Engineer: The target is an Acinetobacter type II toxin-antitoxin system RelE/ParE family toxin.

Target sequence: MPQVILTRNALNDLSRLKVFLQTKNPEAAKEAVITIRSHLKELATTPLAHVPDDERPDFRILIIPFGSSGYKAWYRYKTGEDVVIVSIKHQREDAY

Starting nanobody, numbered sequentially along the chain: DVQLVESGGGLVQAGGSLRLSCAASGFTGGIEVPYWGRQAPGKGREWVSFIRIRTGKIAYASSVKGRFTISRDNAKNTLYLQMNNLKPEDTALYYCAKIYRRSNRLRISWGQGTQVTVSS

Structure prediction before any mutation:
């Protein structure tokens, strides 16, 4: 089974998302991080299930629901290699 | 919320055809990426075909290009997969899914799937 590896950028994204939510709701921030990490871990078993990104076909988009909101994670995967998480955004971060 | 129900699966001989349907009910707006996926025995889920609504882009997994055709009927809130020249390796549970927005919130819903079995 492939490992799920977060890039430095993805780790920074996760920290940014946690900090942003902590200022509004500390308990939700903790739950959000747990939910994001749980969904990322599942990619080890289903790395091919998610649709490619429109402009960068080497990357796929994982949708992570959370309450009435959610997140998107971009990852790359080649069969026989590890899953690499390159970016994590809140679903309302439209510019990205 | 969104309810997705697949139909049209069954047993078919190699070389045959099937047409799968995915009926959506409940909330049916805000669709961004309707798609089909499948799970073969002993394998993980994989996407098969999708439509990106904003751009109209249609894509297929390489294993089905030229044999499968995705389409939708907006009036009926139904997604289709026409499967031609079926092979035993196409045997799988086929499911539909939708990535959609509701109240500016991104969500995904999955159907339960319909079994397709292709005999040699």
């Amino acid at each position: 089974m492939p490992q799920v590896i977060l890039t430095r950028n993805a780790l920074n994204d996760l920290s940014r998302l946690k900090v942003f939510l902590q200022t509004k709701n500390p308990e939700a921030a903790k739950e959000a991080v747990i939910t994001i990490r749980s969904h990322l871990k599942e990619l080890a078993t289903t790395p091919l299930a998610h649709v490619p990104d429109d402009e960068r076909p080497d990357f796929r988009i994982l949708i992570i629901p959370f309450g009435s909101s959610g997140y998107k994670a971009w990852y790359r995967y080649k069969t026989g290699e590890d899953v690499v998480i390159v970016s994590i955004k809140h679903q309302r971060e439209d510019a990205y | 919320d969104v309810q997705l129900v697949e139909s049209g699966g069954g047993l078919v001989q190699a070389g045959g055809s099937l047409r799968l349907s995915c009926a959506a009910s409940g909330f049916t707006g805000g669709i961004e990426v309707p798609y089909w996926g499948r799970q073969a025995p002993g394998k993980g889920r994989e996407w098969v075909s999708f439509i990106r609504i904003r751009t109209g882009k249609i894509a297929y997994a390489s294993s089905v290009k030229g044999r499968f055709t995705i389409s939708r009927d907006n009036a009926k809130n139904t997604l289709y997969l026409q499967m031609n020249n079926l092979k035993p390796e196409d045997t799988a549970l086929y499911y539909c899914a939708k990535i959609y927005r509701r109240s500016n919130r991104l969500r995904i819903s999955w159907g339960q799937g319909t079994q397709v079995t292709v005999s040699s």

Analyst: All structures and binding effects here are computed predictions, not measurements.

Engineer: Does I99L with R101I reduce binding to the target?

Analyst: Yes, predicted binding falls sharply. In the binder's CDR3 loop, Ile99 rests against target Ile63, while Arg101 only grazes target Gln91 and Asp94. The mutant has no reliable modelled placement, so contacts cannot say which mutation is responsible. The starting design remains the baseline.

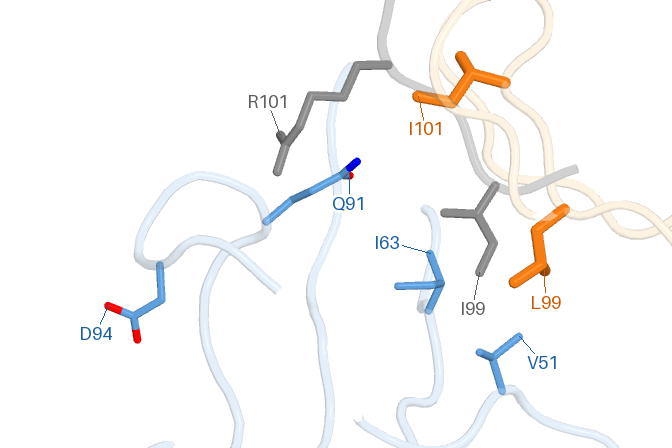
I99L and R101I, with old side chains gray, new ones orange, and target Val51, Ile63, Gln91 and Asp94 blue. The close-ups each come from a single predicted structure, whose polar contacts are dashed; some don't hold up in repeat predictions, and the text doesn't count them.

Engineer: How would R105F change the interaction with the target?

Analyst: It is predicted to strengthen it greatly, and this mutant becomes the baseline. Arg105 in CDR3 lies against target Ser68 and Ser69, whereas phenylalanine meets Ser69, Gln91 and Arg92. The ring may suit those long side chains better than a positive charge near target Arg92 does. Binder Tyr35 also gains a hydrogen bond, though Asn104 and Leu106 give up some contacts.

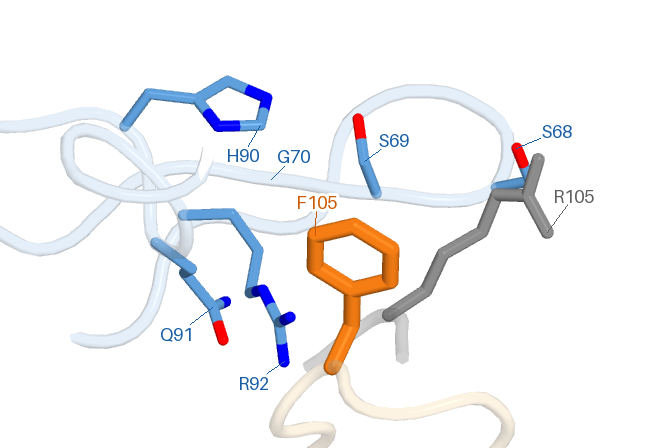
R105F beside target Ser68, Ser69, Gln91 and Arg92.

Engineer: Is binding enhanced by P34S with N104G?

Analyst: Yes, predicted binding is enhanced, and both mutations carry forward. Neither position 34 in CDR1 nor 104 in CDR3 touches the target steadily, before or after, but binder Arg107 gains contact with target Pro65. Losing proline and adding glycine may let the loops settle differently, though neither can be credited alone.

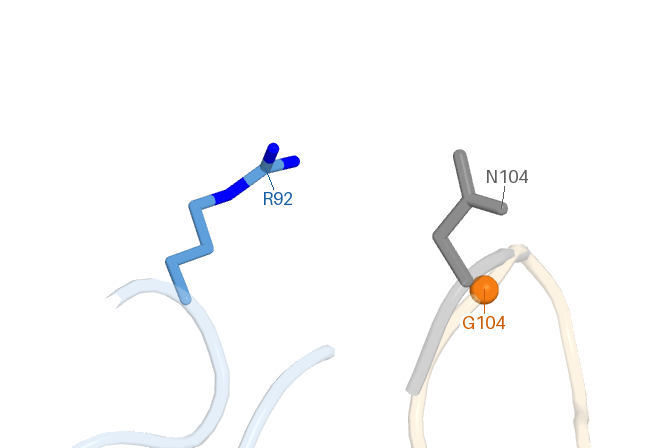
N104G with target Arg92.

Engineer: Would L106T with R107F be considered an affinity-maturing change?

Analyst: No, it severely erodes predicted affinity. Threonine keeps the leucine's contact with target Ile63 and its backbone hydrogen bond to Gln91. Binder Arg107, however, lies against target Pro65 and hydrogen-bonds to the backbone of Gly67, Ser68 and Ser69. Phenylalanine cannot make those bonds and only skims the surface, which is the likelier cause.

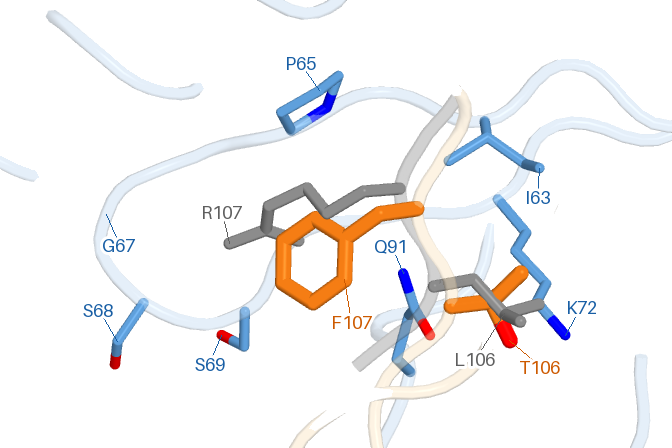
L106T and R107F with target Ile63, Pro65, Gly67, Ser68, Ser69 and Gln91.

Engineer: Describe the predicted binding consequence of R52N with F105Q.

Analyst: Decline. It is a large one, and the mutant cannot be placed with confidence. Arg52 in CDR2 forms a salt bridge with target Asp54 and a hydrogen bond to the backbone of target Pro52. Asparagine lacks that charge and reach, while glutamine removes the binder's ring at 105, so either could contribute.

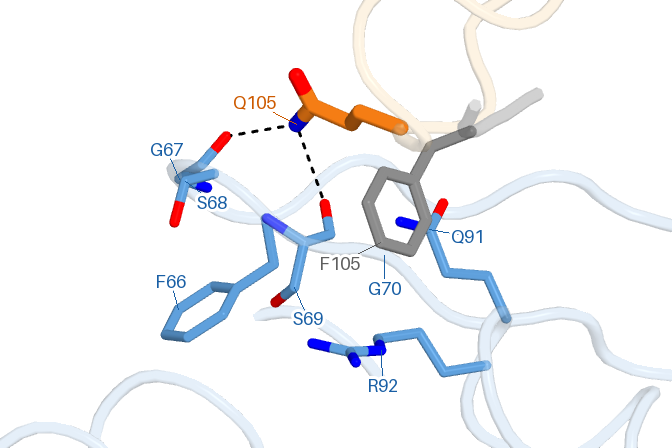
F105Q near target Ser69, Gln91 and Arg92.

Engineer: If we introduce R52V and K57S, should we expect the binder to improve?

Analyst: No, expect a steep decline. Both CDR2 mutations remove positive charge near target Asp54, although Lys57 only brushes it in this baseline. No trustworthy bound structure emerges, so blaming the loss of Arg52's salt bridge is an inference.

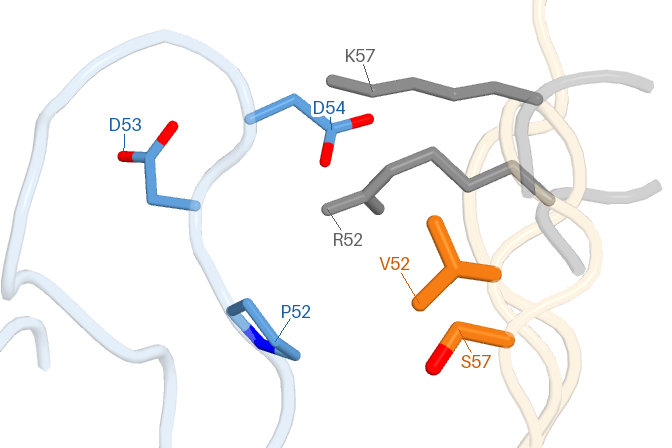
R52V and K57S with target Pro52, Asp53 and Asp54.

Engineer: Does Y35F with I108L reduce binding?

Analyst: No, it increases predicted binding, giving a new baseline. Phe35 in CDR1 keeps the contact with target Val51 but loses tyrosine's hydrogen bond to the Ala49 backbone. Leu108 in CDR3 lightly touches target His50 and Ile63, where isoleucine has no steady contact. Binder Arg107 loses its bond to target Ser68, while framework Trp110 now meets target Ala49. Better nonpolar packing may explain the pair's gain.

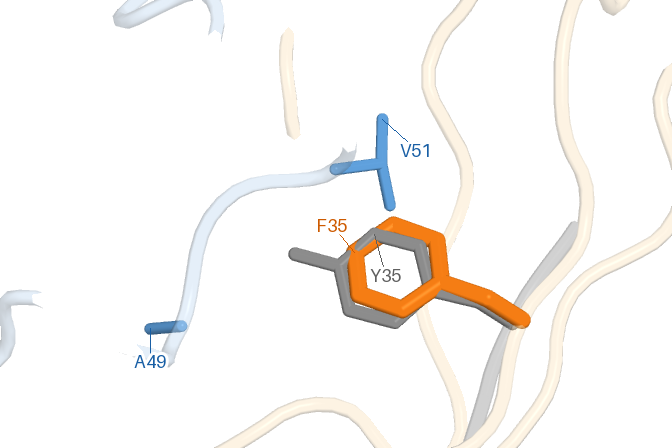
Y35F beside target Ala49 and Val51.

Engineer: How would R101H with F105I change the interaction?

Analyst: It would weaken it greatly, by prediction. Binder position 101 has no steady contact either way, and Ile105 touches the same target residues as phenylalanine. However, binder Arg107 loses target Pro65 and Ser69, and Trp110 loses target Ala49. The flat ring may position CDR3 in a way that branched isoleucine cannot, though the mutations are not separated.

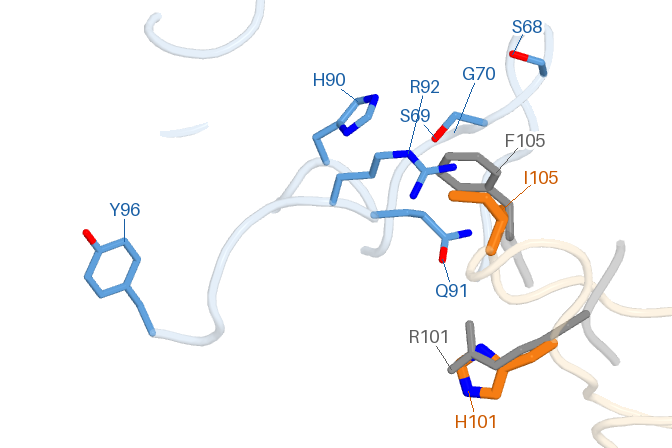
F105I and R101H with target Ser69, Gln91, Arg92 and Tyr96.

Engineer: Is binding enhanced by R52T with R101K?

Analyst: No, modelled binding is much diminished. Binder Lys101, like the arginine, makes no lasting contact. Thr52 scarcely reaches target Asp54 and loses both the salt bridge and the bond to target Pro52, which probably explains the drop.

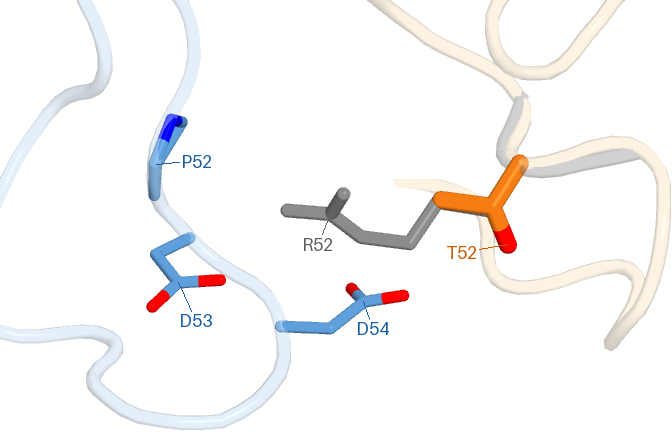
R52T with target Pro52, Asp53 and Asp54.

Engineer: Would R52N with R101F count as affinity-maturing?

Analyst: No, computed affinity erodes badly, and the mutant's position on the target is uncertain. Binder Arg101 has no steady contact to lose, so suspicion again falls on replacing Arg52 with a short, neutral side chain.

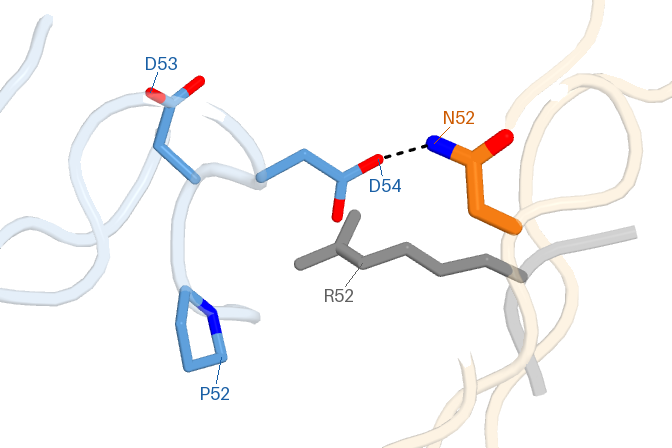
R52N with target Pro52, Asp53 and Asp54.

Engineer: What is the predicted consequence of I53W with L108Q?

Analyst: Decline. Position 53 in CDR2 has no steady contact with either side chain. Binder Gln108 still grazes target His50 and Ile63, but Trp110 leaves target Ala49. A polar residue at 108 may support nearby packing less well, though an indirect effect of bulky Trp53 is also possible.

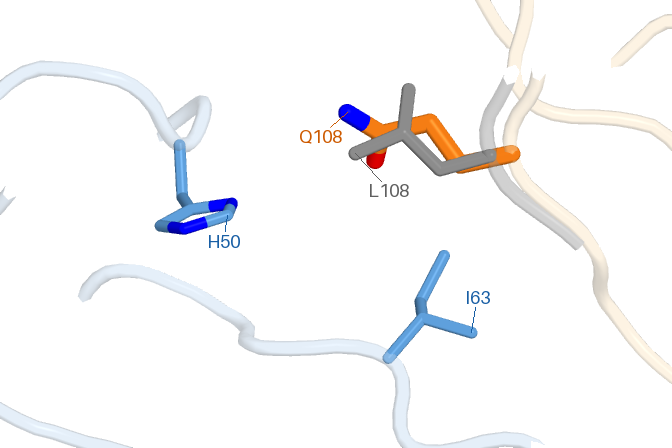
L108Q near target His50 and Ile63.

Engineer: If we introduce R101G and R107S, should we expect improvement?

Analyst: No, expect a large decline. Binder position 101 stays without steady contact. Ser107 only brushes target Ile63, losing arginine's contact with Pro65 and its bonds to the Gly67 and Ser69 backbone. Serine can donate a hydrogen bond but is probably too short to reach that loop.

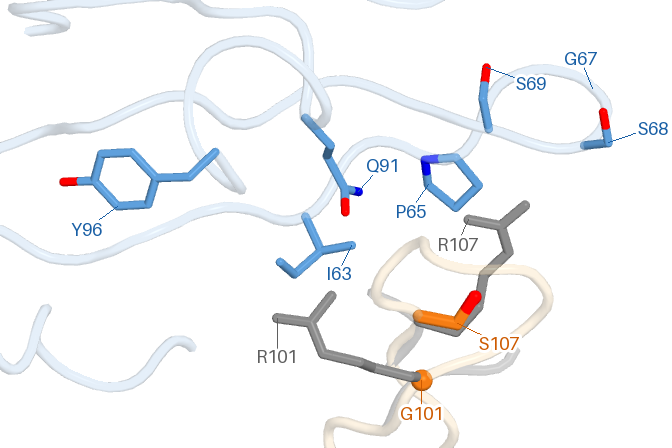
R107S and R101G with target Ile63, Pro65, Gly67, Ser69 and Tyr96.

Engineer: Does R107I alone reduce binding?

Analyst: Yes, it greatly reduces predicted binding. The contacts with target Pro65, Gly67 and Ser69 disappear, and binder Leu106 and Trp110 come away from target Ile63 and Ala49. This single mutation isolates Arg107's importance: the target loop apparently needs a long hydrogen-bond donor.

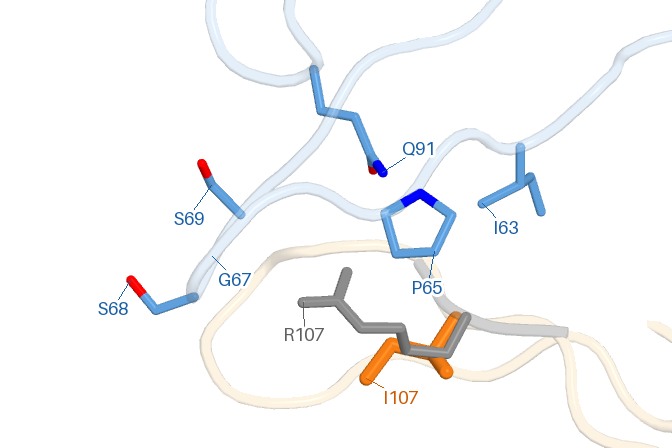
R107I with target Ile63, Pro65, Gly67 and Ser69.

Engineer: How would F35W change the interaction?

Analyst: It is expected to weaken it substantially. Tryptophan keeps the contact with target Val51 and adds a hydrogen bond to the Ala49 backbone, and binder Arg107 regains target Ser68. Those contacts do not explain the loss, but the larger ring may fit poorly.

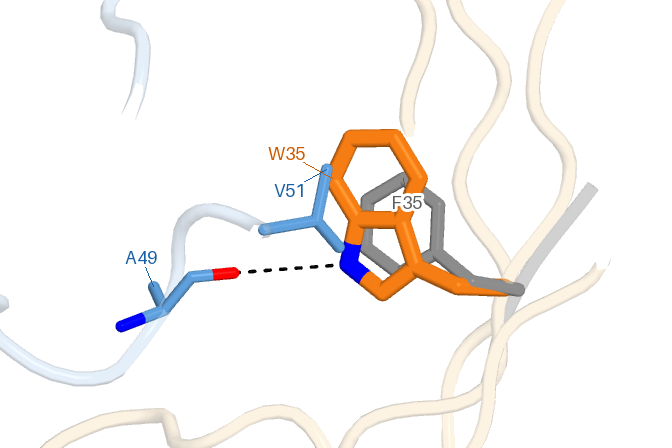
F35W beside target Ala49 and Val51.

Engineer: Is binding enhanced by R101I alone?

Analyst: No, predicted binding is essentially unaltered, and the baseline stays. Neither side chain holds a steady contact, though binder Phe105 adds one with target Ser68. This suggests that I99L drives the loss in the first mutant, although that baseline is different.

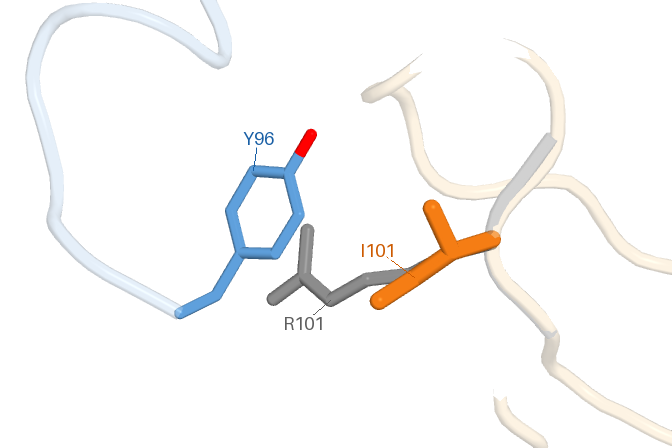
R101I with target Tyr96.

Engineer: Would R54I with L106Q be affinity-maturing?

Analyst: No, computed affinity stays flat, and neither is kept. Binder position 54 in CDR2 has no steady contact before or after. Gln106 retains the contact with target Ile63 and the backbone bond to Gln91, and adds a hydrogen bond to Lys72. That bond may only repay the cost of taking polar groups out of water.

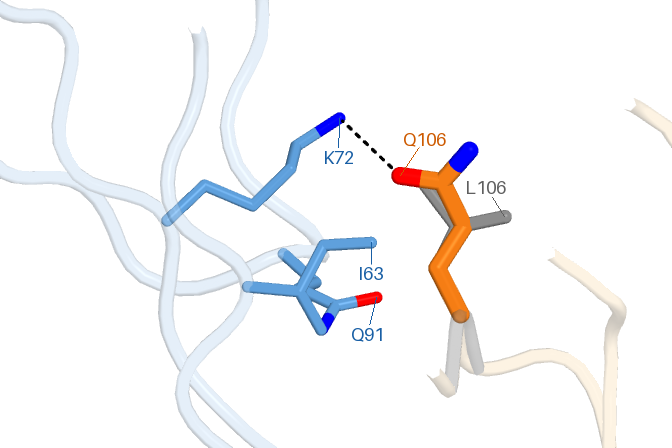
L106Q with target Ile63, Lys72 and Gln91.

Engineer: Give the predicted binding consequence of R101L.

Analyst: None. Leucine, like arginine, has no lasting target contact here. Binder Trp47 gains a bond to the target His50 backbone and Phe105 reaches target Ser68, without evident benefit, so the baseline stands.

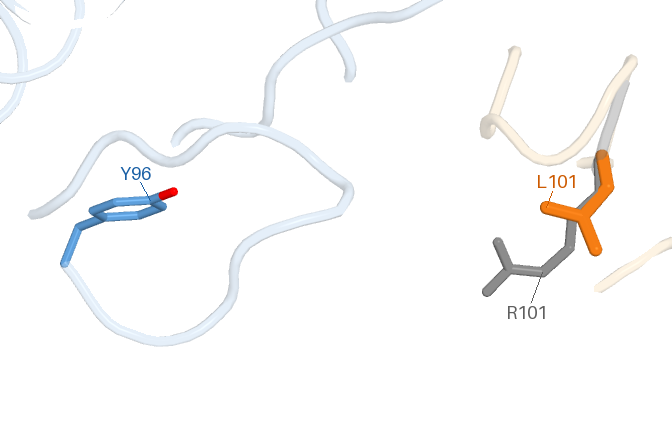
R101L with target Tyr96.

Engineer: If we introduce K57N and L106I, should the binder improve?

Analyst: No, expect a decline. In this baseline, binder Lys57 forms a salt bridge with target Asp54, which neutral asparagine hardly reaches. Ile106 keeps leucine's contacts, though binder Trp110 loses target Ala49. The missing charge is a plausible cause, but it is not isolated.

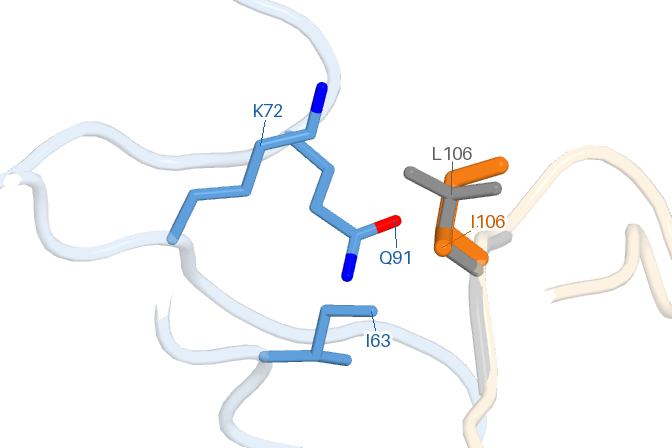
L106I with target Ile63, Lys72 and Gln91.

Engineer: Does R52S reduce binding?

Analyst: Yes, predicted binding drops steeply. Serine hydrogen-bonds to target Asp54 but loses the salt bridge and the bond to target Pro52. Binder Arg54 takes up a bridge to Asp54 as Lys57 loses its own, and packing shifts around CDR3. The rearrangement apparently cannot replace Arg52.

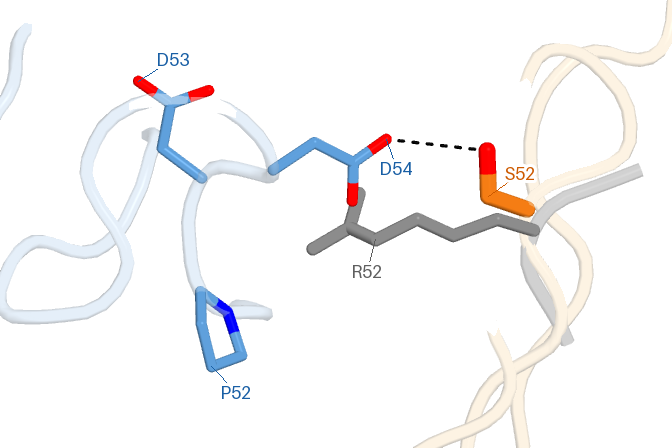
R52S with target Pro52, Asp53 and Asp54.

Engineer: Which design ranks best overall?

Analyst: The one carrying P34S, Y35F, N104G, R105F and I108L. Its interface is confidently modelled, and it is predicted to bind far better than the start.

Its sequence: DVQLVESGGGLVQAGGSLRLSCAASGFTGGIEVSFWGRQAPGKGREWVSFIRIRTGKIAYASSVKGRFTISRDNAKNTLYLQMNNLKPEDTALYYCAKIYRRSGFLRLSWGQGTQVTVSS

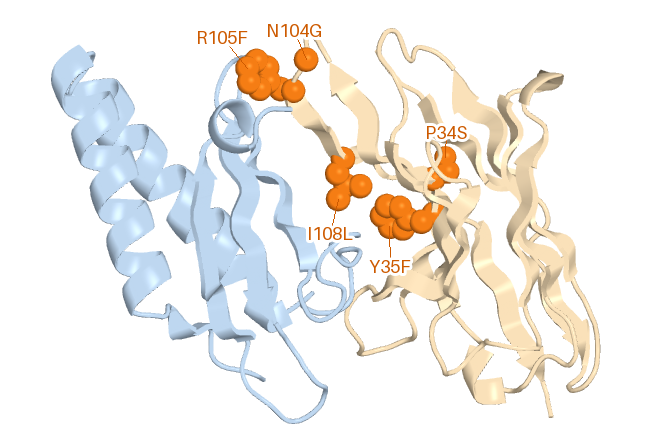
The final complex, with the target pale blue, the binder pale orange and side chains that differ from the start as orange spheres.

Engineer: What does this target want from a binder?

Analyst: The predictions favor two binder arginines: Arg52 for target Asp54 and the Pro52 backbone, supported by Lys57, and Arg107 for the target loop from Pro65 to Ser69. Every mutant replacing either arginine fares far worse.

They also favor well-fitted nonpolar side chains. Binder Phe105 lies against target Ser69, Gln91 and Arg92, and binder Ile99 and Leu106 cover target Ile63, with Leu108 nearby. Binder Phe35, Trp47 and Phe50 gather around target Val51. Framework Arg45 and Trp47 pair backbones with target Ala49 and Leu48, and Trp110 adds packing, though no mutation tests these. Binder Ser34 and Gly104 help as a pair, probably indirectly.

Binder position 101 tolerates isoleucine or leucine, and 106 appears to accept glutamine. The predictions argue against shortening or neutralizing the two key arginines, removing the ring at 105, enlarging the ring at 35, or assuming that an extra hydrogen bond means tighter binding.